# Designing an antibody Fv against a Marinobacter DUF3135 protein

The target is a DUF3135 domain-containing protein from Marinobacter sp. Its binding site is mostly helical and mixes charged and hydrophobic side chains.

Target sequence: MADEKQEKHNFHAVIPWHKLEKHFRKMEKAVIAKLRRAKDDTDFRFCQGQLDLLDKLMNLPEALTLAEEDDKEKGS

Starting Fv: VH: QVQLVQSGAEVKKPGASVKVSCKAFGYTFTSRDIHWVRQAPGQGLEWVGWIEPEDGETNYAQKFQGRVTMTRDTSISTAYMELSRLRSDDTAVYYCARSLYPDLAIGIWGQGTMVTVSS VL: DIQMTQSPSSVSASVGDRVTIACRASESKPGLQNWYQQRPGKAPQLLIYANRLLLSGVPSRFSGSGSGTDFTLTINSLQPEDFATYYCQQYDDDSFTFGGGTKLEIK

Backbone model:
């Protein structure tokens, strides 16, 4: 009982990138489906914001690698 | 900076095959589809197909079915397009391009590879 | 398969003019349309995606509109650097289809 509760609270959030990437691609496709039904500027721009965020998430491996290299160069 | 760099120009005889490479930089290679688009001299753009680099799934324009093969090597972030049984009307600049979003738009383009098929 | 008909095939205009380019899909199936600019000797560049959304860095003088089968690209206050060929493109049934292109010449 306590061990099961402790394991749930101490869940390790290690997810292989390919699984996370696949999930983000599904979310992108869902947003694009909303774009096909968009009727006014508010709809289009809301979807654009969602797609912009997802694009940044899809690039996390590259972005995190570059940030690590910059920190090493600057000694921070 | 997202960039696609293609292999150099090719000159081929009719009946031969050509394989063009496209190396990706500045993004997670498996995150976006790679399209191939060609343009004959003085002509418009013609979509050849796409490849999904994560699992290698492809979709080819009907005109190229049976003659085109798209592959990739994820270890070196490189996509390939091979076109067989070349004819003189296959003479074109062949572009690789990364999708902006799936099933929507093509975003970043490579510099193009001139393939000349001479009789 | 869907076909995209662009008109006009070429247009000549002066700096400061407003230019409108049309693209028509052969079927009434709704789709999302994109616009590309290609300068001579260069690879195409995306300008507008999903009918009306400007790619980051594209000047606001470019705008897209339309739905269903009829789509337009409008360039307000034409600039000398807008000399290029413009292509519409639509995704349908896992295929991408380009229009025939419109060559814009600037006097």
């Amino acid at each position: 009982m306590a061990d099961e509760k402790q394991e749930k609270h101490n869940f390790h959030a290690v997810i292989p990138w390919h699984k996370l990437e696949k999930h983000f691609r599904k979310m992108e496709k869902a947003v694009i489906a909303k774009l096909r039904r968009a009727k006014d500027d508010t709809d289009f721009r809301f979807c654009q914001g969602q797609l912009d965020l997802l694009d940044k998430l899809m690039n996390l491996p590259e972005a995190l690698t570059l940030a690590e290299e910059d920190d090493k160069e600057k000694g921070s | 900076q997202v960039q696609l760099v293609q292999s150099g120009a090719e000159v081929k005889k009719p009946g031969a095959s050509v394989k063009v490479s496209c190396k990706a930089f500045g993004y997670t290679f498996t995150s976006r589809d790679i399209h191939w688009v060609r343009q004959a001299p003085g002509q418009g753009l013609e979509w050849v197909g796409w490849i999904e680099p994560e699992d290698g799934e492809t979709n080819y324009a009907q005109k190229f079915q049976g003659r085109v093969t798209m592959t990739r090597d994820t270890s070196i972030s490189t996509a390939y397009m091979e076109l067989s049984r070349l004819r003189s009307d296959d003479t074109a600049v062949y572009y690789c391009a990364r999708s902006l979003y799936p099933d929507l738009a093509i975003g970043i383009w490579g510099q193009g590879t001139m393939v000349t098929v001479s009789s | 398969d869907i076909q995209m008909t662009q008109s006009p095939s070429s247009v000549s205009a002066s700096v400061g003019d407003r230019v409108t380019i049309a693209c028509r899909a052969s079927e009434s199936k709704p789709g999302l349309q994109n616009w590309y600019q290609q300068r001579p000797g260069k690879a195409p560049q995306l300008l507008i995606y999903a009918n009306r959304l400007l790619l980051s860095g594209v000047p606001s003088r470019f705008s897209g509109s339309g739905s269903g089968t009829d789509f337009t690209l409008t360039i307000n206050s034409l600039q000398p650097e807008d000399f290029a060929t413009y292509y519409c493109q639509q995704y349908d049934d896992d295929s991408f289809t380009f229009g025939g292109g419109t060559k814009l010449e600037i006097k």

All structures and outcomes here are computed, with none measured by experiment. Numbering is sequential along each chain. Each round edits the reference, the best design so far, beginning with the starting Fv.

## Round 1: heavy-chain Y101W + light-chain L32W+Y49V+A50H

Heavy-chain Y101 rests on target L51. Light-chain L32 and A50 cover target L35, and light-chain Y49 hydrogen-bonds to target Q48. The variant is predicted to bind far less strongly than the reference and is dropped. It cannot be placed reliably, possibly because three larger rings crowd the interface.

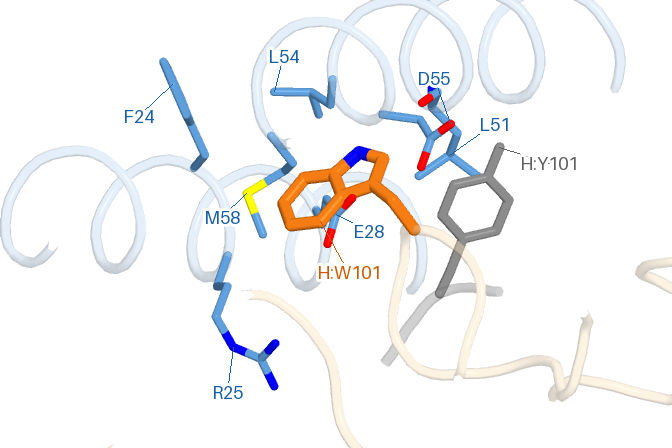
Heavy-chain Y101W is overlaid on the reference pose, old side chain gray and new orange, with target residues including E28, L51 and D55 in blue. Dashes in these pictures mark polar contacts in a single prediction; some don't hold up in repeat predictions, and the text doesn't count them.

## Round 2: heavy-chain Y27L+Y101F + light-chain P30E

Heavy-chain Y27 grazes target N59 and E62, heavy-chain Y101 meets target L51, and light-chain P30 has no stable contact. The edits tighten predicted binding and are kept. Heavy-chain F101 lies against target L51 and D55, while light-chain E30 gains a backbone hydrogen bond with target R36. Either addition could explain the gain.

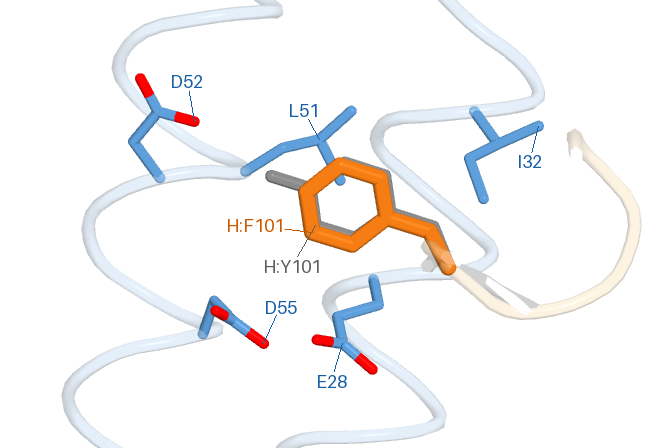
Heavy-chain Y101F is shown with target L51, D52 and D55.

## Round 3: heavy-chain L27A+S31I + light-chain G31I+N51Q

Heavy-chain S31 contacts target R25 and M58, while the other three residues only skim the target. In the prediction, the variant performs much like the reference, which stays. Heavy-chain I31 packs against target E21 and M58, but packing lost elsewhere on target I32 and D41 may offset this.

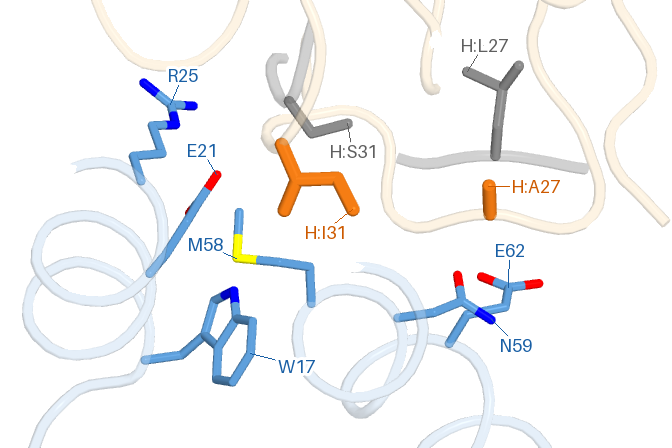
Heavy-chain S31I+L27A is shown with target E21, M58 and N59.

## Round 4: heavy-chain F101K+P102F + light-chain A50I+L53Q

The heavy-chain pair covers target E28, K29, I32, L51 and D55, and the light-chain pair covers target L35, F44 and Q48. A large impairment is predicted, so the edits are dropped. No dependable pose emerges. Lysine and glutamine may be too polar for these hydrophobic contacts.

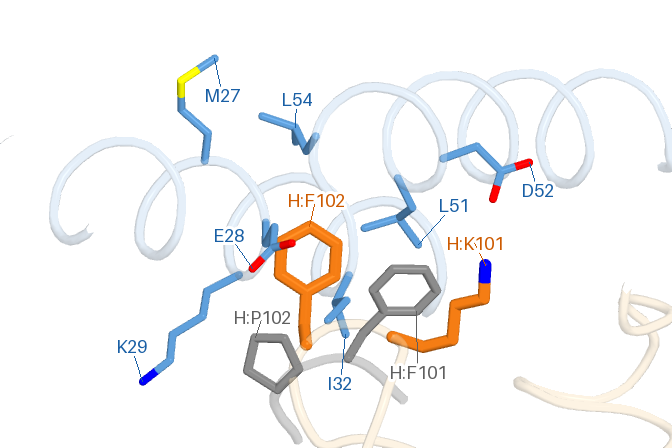
Heavy-chain P102F+F101K is overlaid on the reference pose near target E28, I32 and L51.

## Round 5: heavy-chain S31A+E52D+P102H + light-chain G31N

Heavy-chain S31 meets target R25 and M58, heavy-chain E52 currently lacks a steady partner, and heavy-chain P102 touches target E28, K29 and I32. Light-chain G31 grazes target R36. The variant is predicted to bind more strongly and becomes the reference.

Heavy-chain D52 forms a salt bridge with target R25, and heavy-chain H102 hydrogen-bonds to target R25 and E28. Heavy-chain A31 keeps the packing on target M58. Histidine plausibly suits this charged patch because it offers hydrogen bonds that proline cannot, though no edit is isolated.

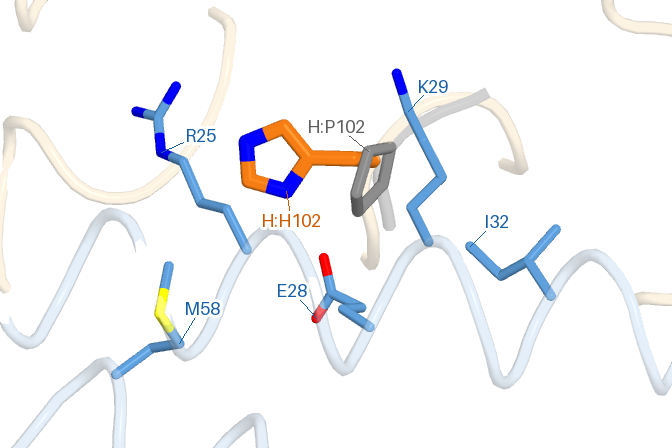
Heavy-chain P102H is shown with target R25, E28 and K29.

## Round 6: heavy-chain R32Y+F101Y + light-chain D92N

Heavy-chain R32 forms salt bridges with target E28 and D55, and heavy-chain F101 touches both acids and target L51. Light-chain D92 has no steady partner. The edits loosen predicted binding and are dropped. Heavy-chain Y32 hydrogen-bonds to target E28, but neither new tyrosine engages target D55, a possible cause.

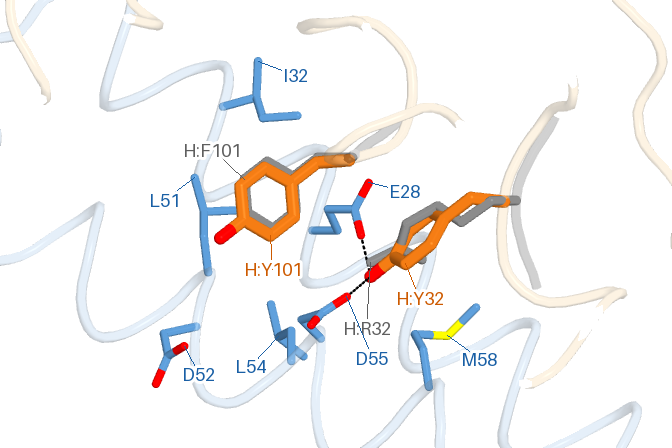
Heavy-chain F101Y+R32Y is shown with target E28, L51 and D55.

## Round 7: heavy-chain L27R+A31V+D52W + light-chain L32W

Heavy-chain L27 skims the target, heavy-chain A31 meets target M58, and heavy-chain D52 pairs with target R25. Light-chain L32 covers target L35 and R36. The variant is predicted to underperform the reference badly and is dropped. Heavy-chain R27 gains a salt bridge to target D55, but heavy-chain W52 only packs against target R25. Losing that charge pair may outweigh the gain.

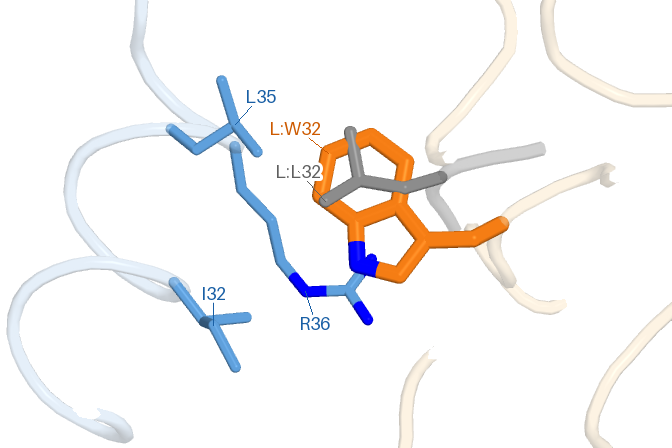
Light-chain L32W is shown with target I32, L35 and R36.

## Round 8: heavy-chain L27D+R32T+L100P + light-chain L53W

Both heavy-chain leucines make glancing contacts, heavy-chain R32 pairs with target E28 and D55, and light-chain L53 rests on target F44 and Q48. The prediction is a large impairment, and the reference stays. Without a reliable pose the cause is unclear, although proline could distort heavy-chain CDR3.

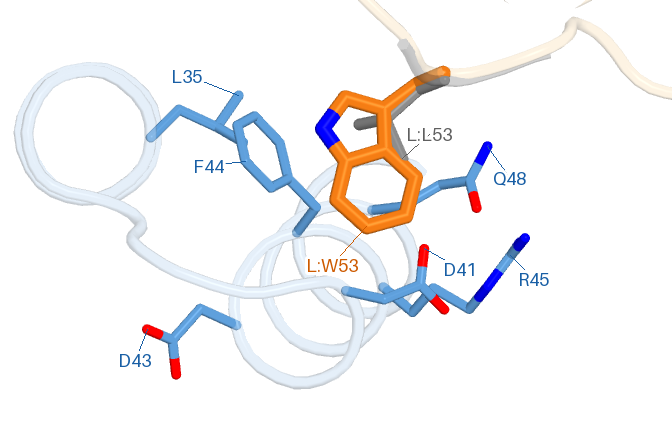
Light-chain L53W is overlaid on the reference pose near target L35, F44 and Q48.

## Round 9: heavy-chain L27R+L100Y+H102M + light-chain R52V

The two leucines skim the target, heavy-chain H102 bonds to target R25 and E28, and light-chain R52 contacts target D41 and F44. The variant is predicted to bind far less strongly and is dropped. Its pose is uncertain, but methionine and valine lack the polar groups of the residues they replace, which may matter.

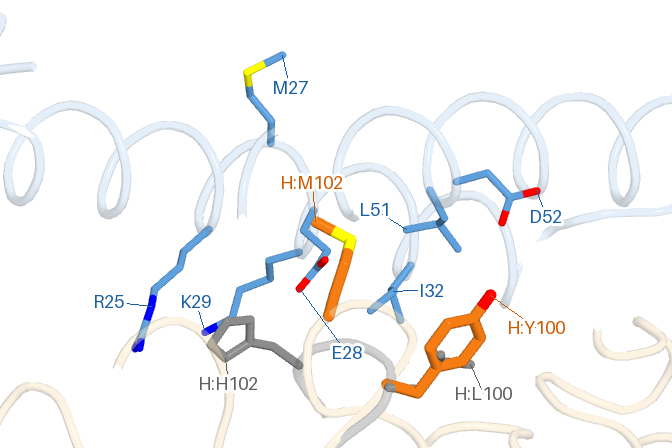
Heavy-chain H102M+L100Y is overlaid on the reference pose near target R25, E28 and L51.

## Round 10: heavy-chain F101Y + light-chain E30D+N31Q+R52F

Heavy-chain F101 touches target E28, L51 and D55. Light-chain E30 and N31 graze target R36, and light-chain R52 pairs with target D41. The edits greatly loosen predicted binding and are dropped. No trustworthy pose explains this, though tyrosine at heavy-chain 101 again belongs to the weaker design.

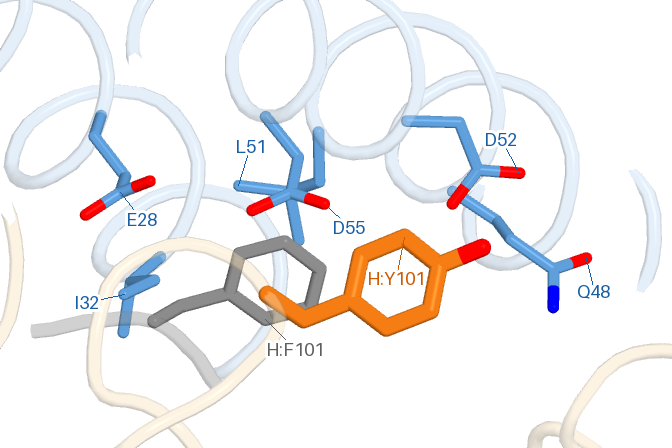
Heavy-chain F101Y is overlaid on the reference pose near target E28, L51 and D55.

## Round 11: heavy-chain D33Y+E54T + light-chain N51A+D94E

Heavy-chain E54 sits near the like-charged target E21, while the other three residues have little or no contact. The variant is predicted to outperform the reference and replaces it. The new side chains hardly reach the target, but heavy-chain T30 gains a hydrogen bond to target E21. Relief of repulsion between the two acids is a plausible reason.

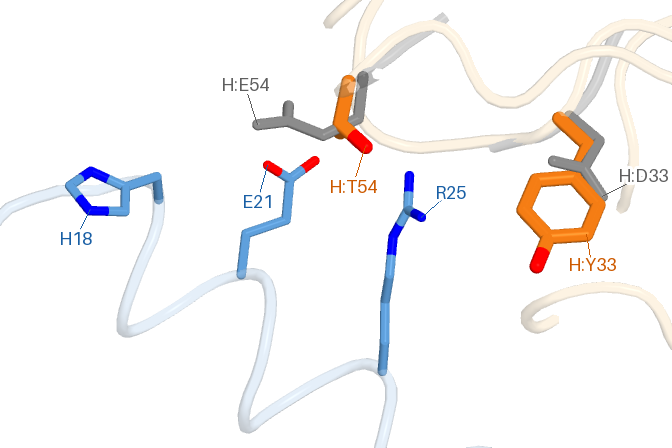
Heavy-chain E54T+D33Y is shown with target H18, E21 and R25.

## Round 12: heavy-chain L27Y+H102P+A105G + light-chain D92Y

Only heavy-chain H102 has substantial contacts here, with target R25, E28 and K29. A large impairment is predicted, and the reference stays. Heavy-chain P102 reaches target I32 but gives up target R25 and a backbone hydrogen bond with target E28. Those losses probably contribute, consistent with round 5.

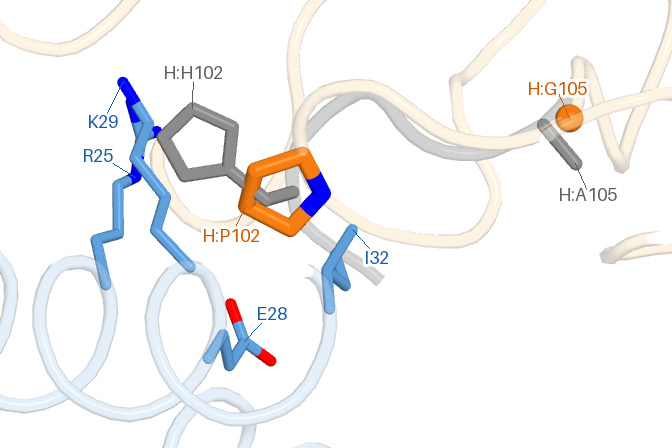
Heavy-chain H102P+A105G is shown with target R25, E28, K29 and I32.

## Round 13: heavy-chain L27Y+R32H+L104I

Heavy-chain L27 grazes target N59 and E62, heavy-chain R32 pairs with target E28 and D55, and heavy-chain L104 covers target I32. The variant is predicted to bind about as strongly as the reference, which stays. Heavy-chain I104 keeps the packing, while heavy-chain H32 merely brushes target D55. The contacts do not explain why losing both salt bridges is tolerated.

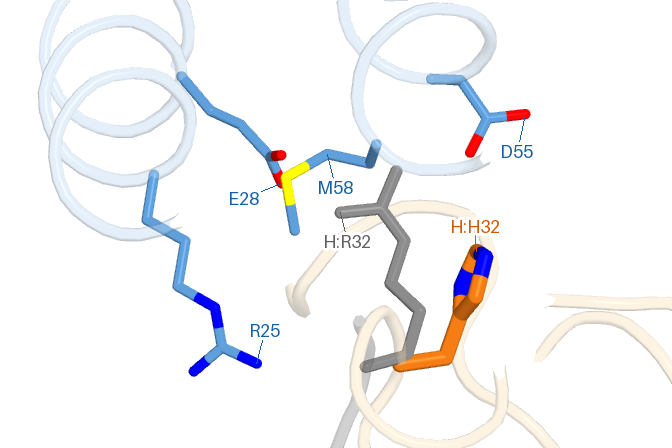
Heavy-chain R32H is shown with target E28, D55 and M58.

## Round 14: heavy-chain T30A+R32K+H102W + light-chain N31L

The three heavy-chain residues together engage target E21, R25, E28, K29, D55 and M58. In the current reference, light-chain N31 hydrogen-bonds to the backbone of target L35, R36 and A38. The edits sharply loosen predicted binding and are dropped. Light-chain L31 loses that network, heavy-chain A30 loses its bonds, and heavy-chain K32 pairs only with target D55. Heavy-chain W102 remains engaged, so the lost polar contacts may be responsible.

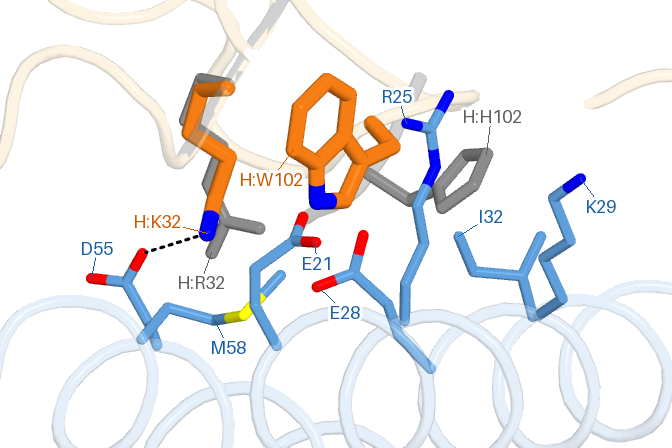
Heavy-chain H102W+R32K is shown with target R25, E28, D55 and M58.

## Round 15: heavy-chain D52Y + light-chain E30D+R52V

Heavy-chain D52 pairs with target R25, light-chain E30 pairs with target R36, and light-chain R52 rests on target F44. The variant is predicted to underperform by a wide margin and is dropped. Both light-chain contacts survive, but heavy-chain Y52 cannot form a salt bridge. As in round 7, target R25 appears to favor an acidic partner.

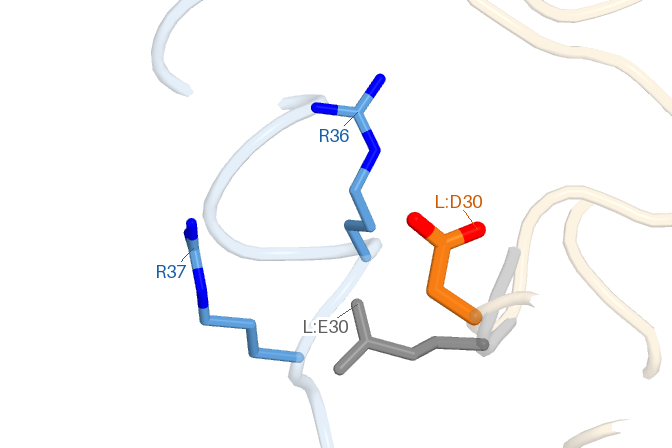
Light-chain E30D is shown with target R36 and R37.

## Round 16: heavy-chain A31H + light-chain K29R+N31F

Heavy-chain A31 contacts target E21, R25 and M58. Light-chain K29 lies near the like-charged target R36, and light-chain N31 holds the surrounding target backbone. The expected result is a large impairment, and the reference stays. Light-chain F31 keeps only the packing on target F44, and heavy-chain H31 loses the backbone bond with target R25. Missing hydrogen bonds are again a likely cause.

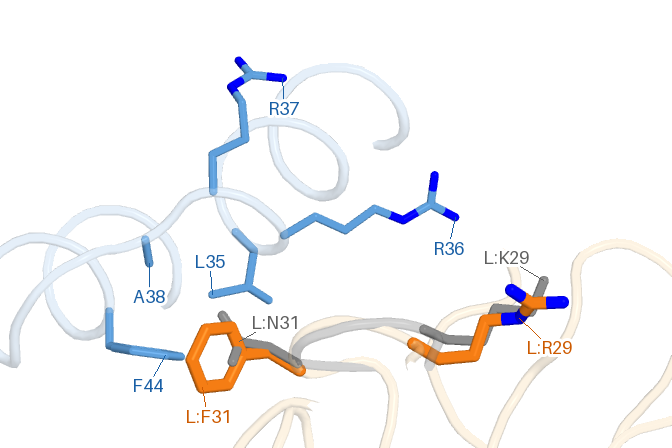
Light-chain N31F+K29R is shown with target L35, R36, A38 and F44.

## Round 17: light-chain E30D+L32F+L53N

Light-chain E30 and L32 contact target R36, and light-chain L53 covers target L35, F44 and Q48. The variant is predicted to underperform the reference greatly and is dropped. Light-chain D30 loses the salt bridge, and light-chain N53 retains only target Q48. The broader packing of light-chain F32 apparently cannot compensate.

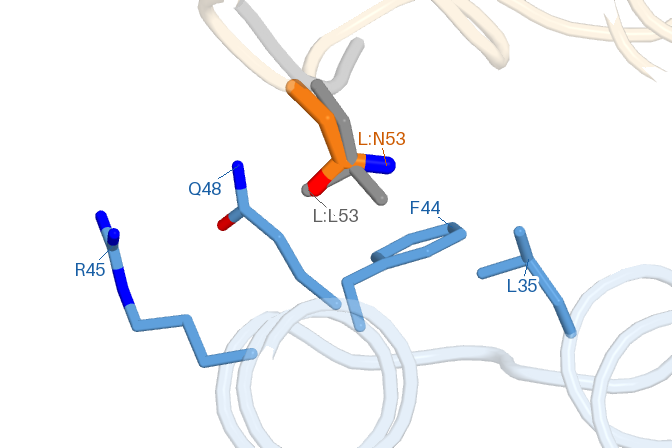
Light-chain L53N is shown with target L35, F44 and Q48.

## What this target wants from a binder

The best design comes from round 11 and is predicted to bind far better than the start, with a confidently modelled interface. It carries heavy-chain Y27L+S31A+D33Y+E52D+E54T+Y101F+P102H and light-chain P30E+G31N+N51A+D94E.

Final Fv: VH: QVQLVQSGAEVKKPGASVKVSCKAFGLTFTARYIHWVRQAPGQGLEWVGWIDPTDGETNYAQKFQGRVTMTRDTSISTAYMELSRLRSDDTAVYYCARSLFHDLAIGIWGQGTMVTVSS VL: DIQMTQSPSSVSASVGDRVTIACRASESKENLQNWYQQRPGKAPQLLIYAARLLLSGVPSRFSGSGSGTDFTLTINSLQPEDFATYYCQQYDDESFTFGGGTKLEIK

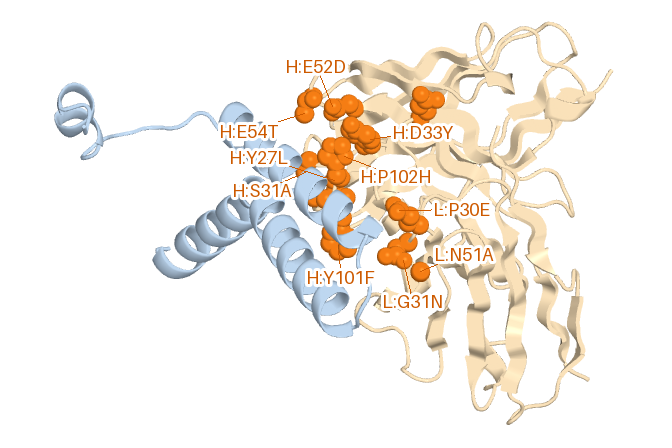
The final complex shows the target in pale blue, the binder in pale orange and side chains changed from the start as orange spheres.

Because the edits always come in groups, individual preferences are inferences. On the heavy chain, the predictions favor aspartate at 52 for target R25, histidine at 102 for target R25 and E28, and phenylalanine at 101 over target L51 and D55. They also favor an aliphatic residue at 104 on target I32 and a neutral one at 54 near target E21. Heavy-chain R32 pairs with two target acids, though histidine is tolerated in one combination.

On the light chain, the predictions favor glutamate at 30 for target R36, asparagine at 31 for the nearby target backbone, and leucine at 53 over target L35 and F44. They weigh against aromatics at heavy-chain 52 or light-chain 32, hydrophobic replacements for light-chain N31, and polar replacements for heavy-chain F101 or light-chain L53.